Q: The target is the putative suppressor for copper-sensitivity D from Methylococcus: MAHRWRRALRWGAVVALFFAVQGVLNRDMASGPAPAIEGSFLDGSPASLDGLRGRPALVYFWASWCPICGTMEDEIGVLARDHAVITVAYQSGDAGEVARHVAERRLDWRVVPDPDGTIGAAYGIRGVPAFFVLGPDGTIHSRNVGFTPEWLLRLRLWLAAG

The starting nanobody, numbered sequentially like the target, is: EVQLVESGGGLVQPGGSLTLSCAASGFTFSAYYDAWYRQAPGKKRELVAAIFSKGVIYYMDSVKGRFTISRDNAKNSVYLQMNSLRAEDTAVYYCARVIPNRKNGVSWGQGTLVTVSS

Backbone model:
Amino acid sequence: MAHRWRRALRWGAVVALFFAVQGVLNRDMASGPAPAIEGSFLDGSPASLDGLRGRPALVYFWASWCPICGTMEDEIGVLARDHAVITVAYQSGDAGEVARHVAERRLDWRVVPDPDGTIGAAYGIRGVPAFFVLGPDGTIHSRNVGFTPEWLLRLRLWLAAG
Amino acid sequence: EVQLVESGGGLVQPGGSLTLSCAASGFTFSAYYDAWYRQAPGKKRELVAAIFSKGVIYYMDSVKGRFTISRDNAKNSVYLQMNSLRAEDTAVYYCARVIPNRKNGVSWGQGTLVTVSS
């Protein structure tokens, strides 16, 4: 009886600390108008957020060395087929190294290499996976770091639409 | 929908050469990449080479210096020149075209068998 209450209080403290750390990590992430994405997609075309205006969009930061990102590949692919999605390969090597990873994993979403983390720095991320949901006007409606289930990303995209 | 047809496979002696071709149809304009994969019996399909627009090219380590991927945009075709073939290169070779952010954006060819045997 007392052991169950003390164990529940210890787990409550662990959960509270987890959310407090998440809150601190998210505070440094960009807000307001989404920072420009400078660079090129792997196909060599210039990266731009301008083509995403008029509908909600997702900017997704991932890395080739990130195991959690690996577990999310299928869900991001499904989302990218029916939503505006741009992804940034955070500190995952040069364009050739990123291209290798993309082709090996058969990723079917747009990728901008960010080998030095400059794009990530502009968005204020400290880790991956990281998500920015944009409204149709290009402003950030939500942002978070860490595993995020597809249904929650869809909900946030739906809310950003309107 | 893009359809891909491979050709050029066959039987060749070790040290020999083959050129694989992948002819695409039904495609007009968008960002994409092409890749060659291979699958030997009892093994998982593995990436051999990939070519992105504007010259980003990748090769698996075991084929670097021996294989060359190229694209002919006028013929809407992708090629894999395979030189200095070895027995371990024996596999069914598949080409694929991946158009990002598109439903049914991944297309596969039917495969072409390459056998390297004396």

How does it sit?

A: Binder Tyr33 in CDR1, Phe52 and Tyr58 in CDR2, and framework Tyr37 and Leu47 lie along the target helix carrying Ala99 to Glu104. CDR2 also meets the target loop around Asp43, and CDR3 the loop around Asp108. All structures and binding effects here are computed, not measured.

Q: What does the first step, Phe52Trp + Val56Ser, do?

A: Computed binding drops sharply. Binder Phe52 rests against target Leu42, Ala99 and Val102, while Val56 grazes the surface nearby. The variant has no reliable placement. Tryptophan may be too bulky, but the two mutations cannot be separated.

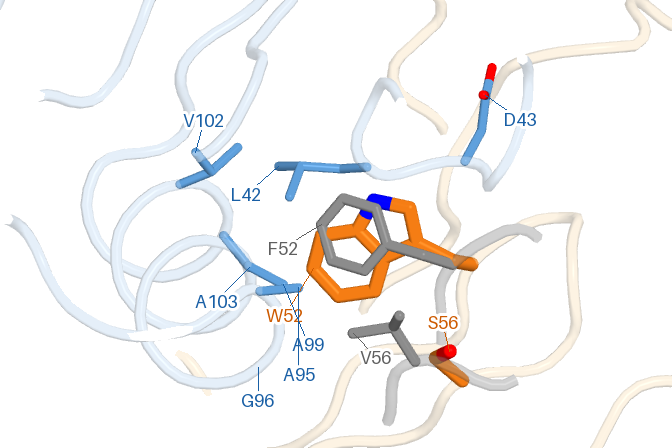
Phe52Trp + Val56Ser, with old side chains gray, new ones orange, and target residues including Leu42 and Ala99 blue. Dashes in these pictures mark polar contacts in a single prediction; a bond that most other predictions lack is treated as absent in the text.

Q: What about Asn101Gly in CDR3?

A: It is predicted to be very damaging. Binder Asn101 hydrogen-bonds to the backbone of target Val85 and Arg110, and pairs backbone to backbone with Asp108. Glycine removes the side-chain amide and adds flexibility, either of which could explain why no dependable pose remains.

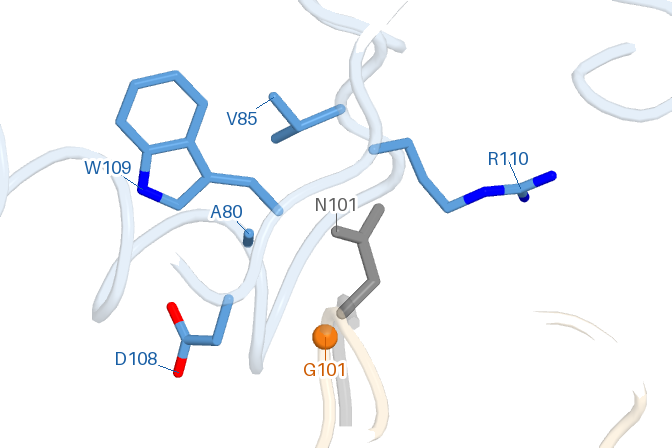
Asn101Gly near target Val85, Asp108 and Arg110.

Q: And Tyr33Leu + Ala50Phe?

A: By the model, this variant is far less likely to bind, and its position is uncertain. Binder Tyr33 contacts target Val102 and Ala103 and hydrogen-bonds to the Leu107 backbone, which a leucine side chain cannot do. Phenylalanine may also crowd target Ala103, which binder Ala50 only brushes.

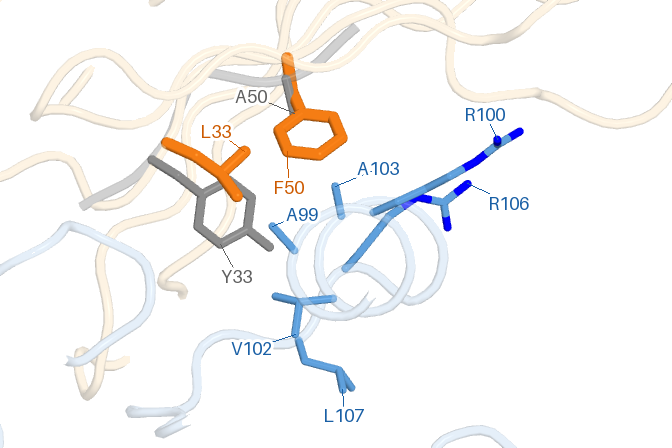
Tyr33Leu + Ala50Phe beside target Val102, Ala103 and Leu107.

Q: How does Tyr58Asp fare?

A: Computed binding goes up, making this the parent sequence, the best so far and the base for further mutations. Aspartate keeps tyrosine's contact with target Arg100 and adds a salt bridge, a plausible source of the gain. Elsewhere, binder Tyr32 gains contacts with target Asp43, Asp108 and Trp109, while binder Asn101 loses its bonds to Val85 and Arg110.

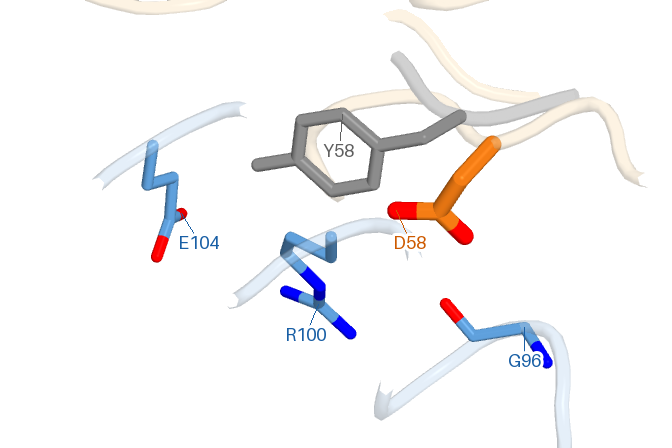
Tyr58Asp with target Gly96, Arg100 and Glu104.

Q: What follows from Phe52Leu + Pro100Arg?

A: The pair is predicted to be highly damaging, with no clear bound arrangement. Leucine may cover target Leu42, Ala99 and Val102 less fully than phenylalanine. Binder Pro100 only skims target Asp108 here, but its rigidity could help shape CDR3.

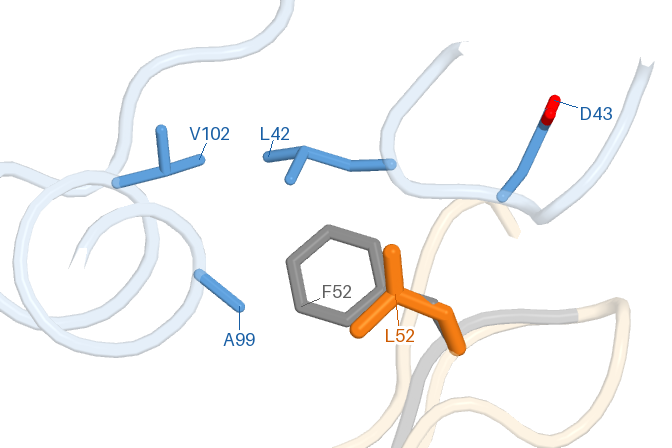
Phe52Leu among target Leu42, Ala99 and Val102.

Q: What does Ser53Gly do?

A: Computed binding falls steeply, and the nanobody cannot be placed reliably. Binder Ser53, in CDR2, hardly reaches target Asp43, so its contacts do not explain the loss.

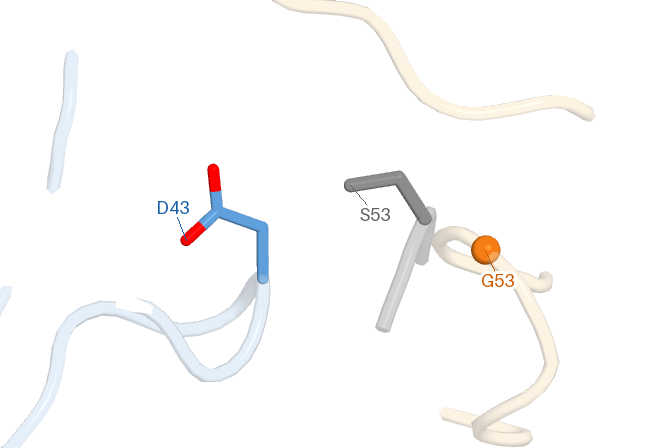
Ser53Gly, overlaid on the parent's pose, near target Asp43.

Q: And Asn101Gly on the present parent sequence?

A: Again the model makes binding far less likely and settles on no pose. Here binder Asn101 touches target Ala80 and keeps its backbone bond to Asp108. Its other hydrogen bonds are already absent, so loop shape may be the explanation common to both steps.

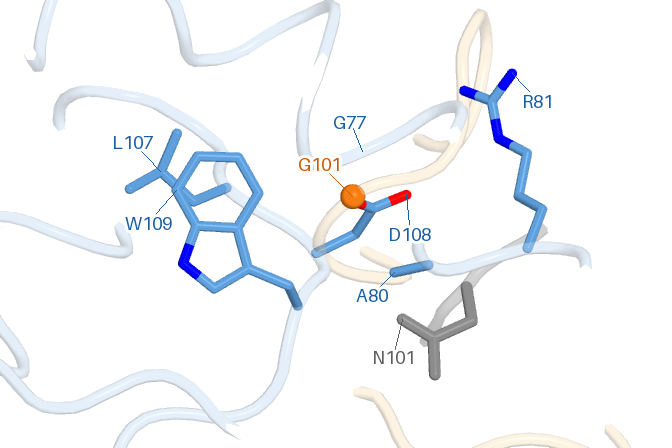
Asn101Gly, overlaid on the parent's pose, near target Ala80 and Asp108.

Q: How about Tyr32Leu + Phe52Met?

A: A large loss of binding is predicted, leaving no trustworthy new contacts. In the parent, binder Tyr32 lies against target Asp43, Asp108 and Trp109 and bonds to the Trp109 and Val111 backbones. Leucine lacks its hydroxyl, while flexible methionine replaces the ring on the target helix. Either could be responsible.

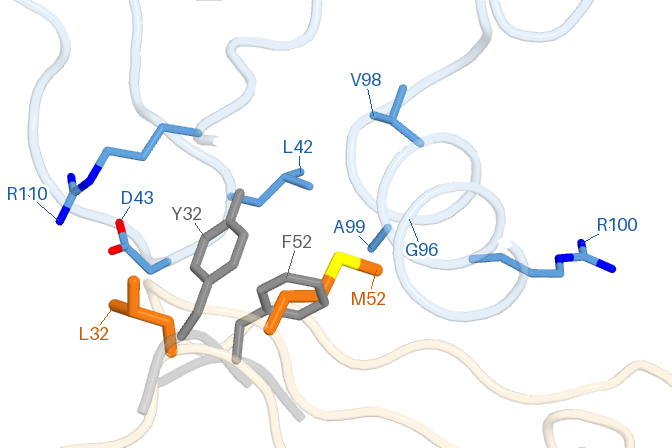
Tyr32Leu + Phe52Met, overlaid on the parent's pose, with target Leu42, Asp43 and Ala99.

Q: What happens with Tyr32Asn + Val98Phe?

A: Computed binding goes far down, and the placement becomes doubtful. Asparagine may be too short to reproduce tyrosine's contacts, and phenylalanine too large where binder Val98, in CDR3, meets target Asp108.

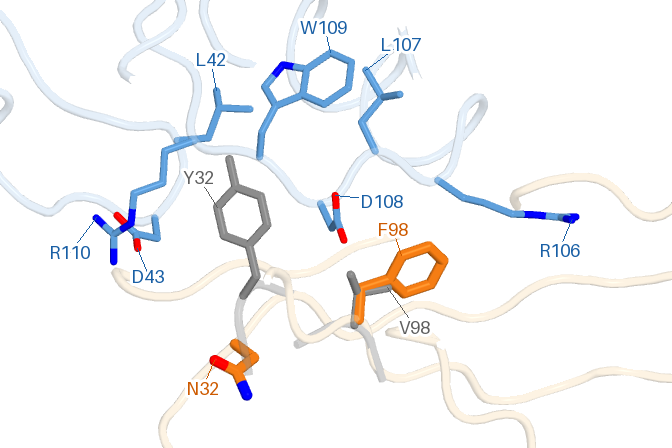
Tyr32Asn + Val98Phe, overlaid on the parent's pose, with target Asp43, Asp108 and Trp109.

Q: And with Tyr33Arg + Phe52Val?

A: This step is predicted to be severely damaging, and no credible complex emerges. Both original binder rings press on target Val102 and its nonpolar neighbours. A charged chain and a small branched one probably suit that patch poorly.

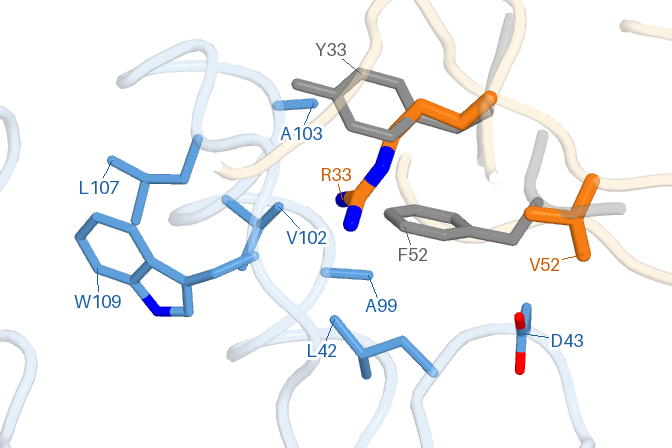
Tyr33Arg + Phe52Val, overlaid on the parent's pose, with target Leu42, Val102 and Ala103.

Q: What does Ser53Gly + Lys54Ser give?

A: It is predicted to be advantageous and becomes the parent sequence. Binder Lys54 has a backbone bond to target Asp43; Ser54 keeps it, nestles against that residue and adds hydrogen bonds to the target's Leu42 backbone. Gly53 makes only faint contact. Since Ser53Gly alone fares badly on the same parent, Lys54Ser makes the difference, perhaps because a small polar side chain lets the loops close together. Whether it needs the glycine is untested.

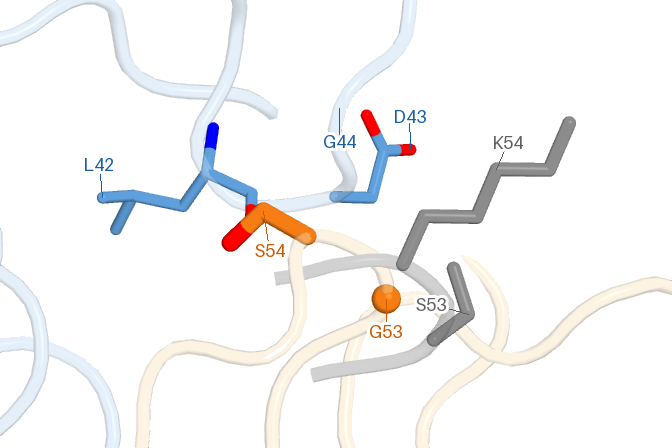
Ser53Gly + Lys54Ser against target Leu42, Asp43 and Gly44.

Q: What about Tyr33Leu by itself?

A: Computed binding plunges, with no convincing pose. This isolates binder Tyr33 and suggests that hydrophobicity alone is not enough: its ring on target Val102 and Ala103, its bond to the Leu107 backbone, or both seem necessary.

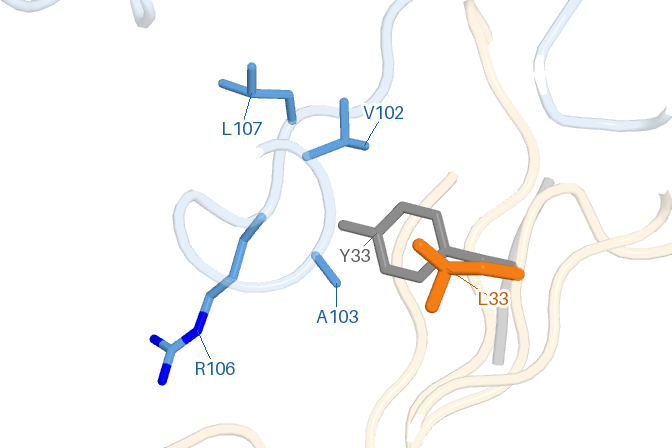
Tyr33Leu near target Val102, Ala103 and Leu107.

Q: How does Ala31Ile + Ser54Tyr turn out?

A: The model finds it much less likely to bind and cannot position it with confidence. Binder Ala31, in CDR1, lightly touches target Asp43, and Ser54 bonds to the same loop. Both replacements are larger, so crowding is a reasonable guess.

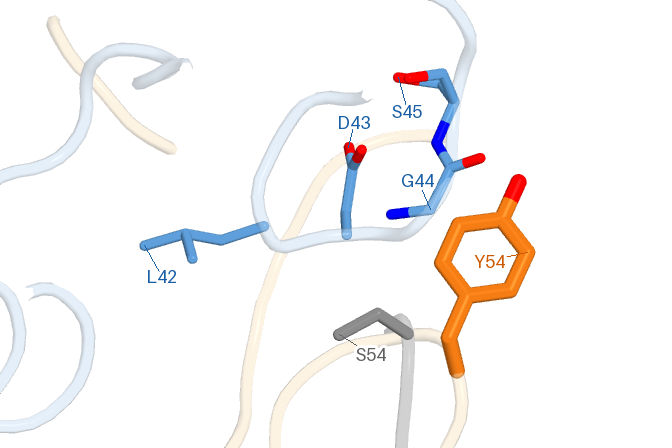
Ser54Tyr, overlaid on the parent's pose, beside target Leu42, Asp43 and Gly44.

Q: And Tyr32Gly + Asp58Tyr?

A: Computed binding rises, and both mutations enter the parent sequence. Binder position 32 trades tyrosine's broad contacts for a backbone hydrogen bond to target Asp43, while binder Ala31, Ser54 and Pro100 gain packing against target Asp43, Leu42 and Trp109, respectively. The restored Tyr58 still touches target Arg100, without the salt bridge. Glycine may allow a closer fit, but neither mutation is isolated on this parent.

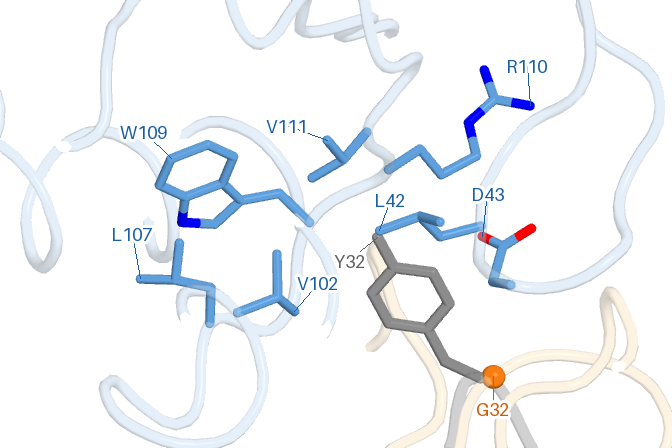
Tyr32Gly with target Leu42, Asp43 and Trp109.

Q: What is the effect of Val56Ala?

A: Computed binding goes down. Binder Val56 leans on target Ala95, whereas the shorter alanine makes no consistent contact. Binder Ser54 also loses part of its hold on target Leu42, so valine may help seat CDR2. A new hydrogen bond from binder Tyr58 to target Arg100 apparently does not compensate.

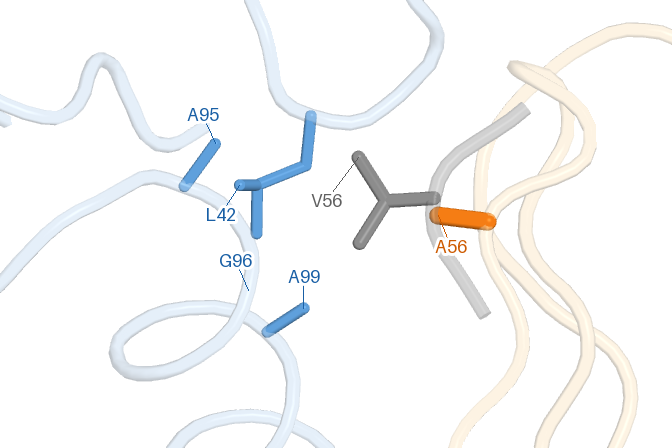
Val56Ala near target Leu42, Ala95 and Gly96.

Q: What about Phe52Tyr + Ser54Asn?

A: The prediction is strongly damaging. Binder Tyr52 keeps contact with target Leu42 and Ala99 and bonds to the Ala99 backbone, but loses Val102 and Ala103. Binder Asn54 still bonds to target Leu42, yet its packing shifts to Asp43 and Gly44, and binder Val56 leaves target Ala95. The lost nonpolar contact may outweigh the new polar bonds, though neither mutation can be blamed alone.

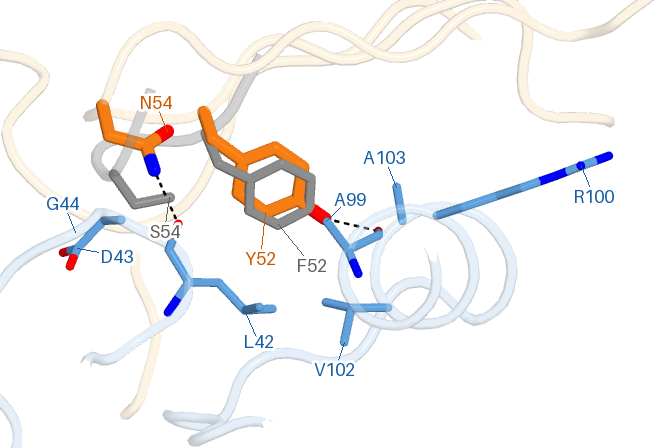
Phe52Tyr + Ser54Asn with target Leu42, Asp43, Ala99 and Val102.

Q: Which design is best overall?

A: The one carrying Tyr32Gly + Ser53Gly + Lys54Ser, with position 58 back at tyrosine. Its computed binding is far above the start's, and its interface is confidently predicted.

Its sequence is: EVQLVESGGGLVQPGGSLTLSCAASGFTFSAGYDAWYRQAPGKKRELVAAIFGSGVIYYMDSVKGRFTISRDNAKNSVYLQMNSLRAEDTAVYYCARVIPNRKNGVSWGQGTLVTVSS

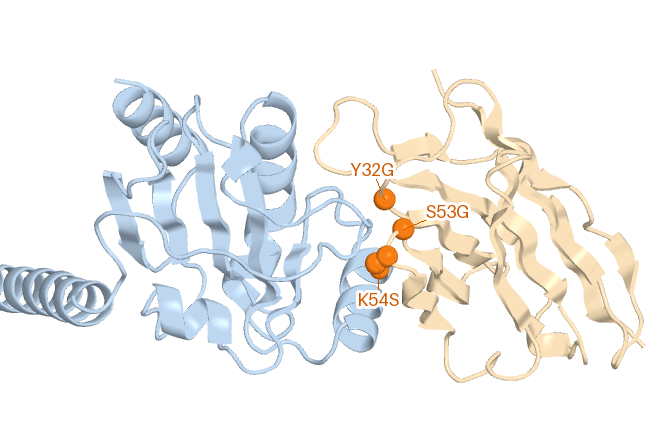
The final complex, with the target pale blue, the binder pale orange and side chains that differ from the start as orange spheres.

Q: What does this target want from a binder?

A: The predictions favor binder Tyr33 and Phe52 over the nonpolar patch of target Leu42, Ala99, Val102 and Ala103, with the tyrosine also bonding to target backbone. They favor Asn101 against the target's Asp108 loop and Val56 against target Ala95. Framework Tyr37, Leu47 and Trp108 add contacts, but their importance is untested.

Near target Leu42 and Asp43, the preferred combination is small binder residues, Gly32, Gly53 and Ser54, with backbone hydrogen bonds from positions 32 and 54. Opposite target Arg100, both aspartate and tyrosine appear in designs with improved computed binding.

The model argues against Tyr33Leu, Asn101Gly, Val56Ala, and Ser53Gly while Lys54 remains. Every variant that replaces Phe52 or enlarges Ser54 also fares much worse, although each carries a second mutation.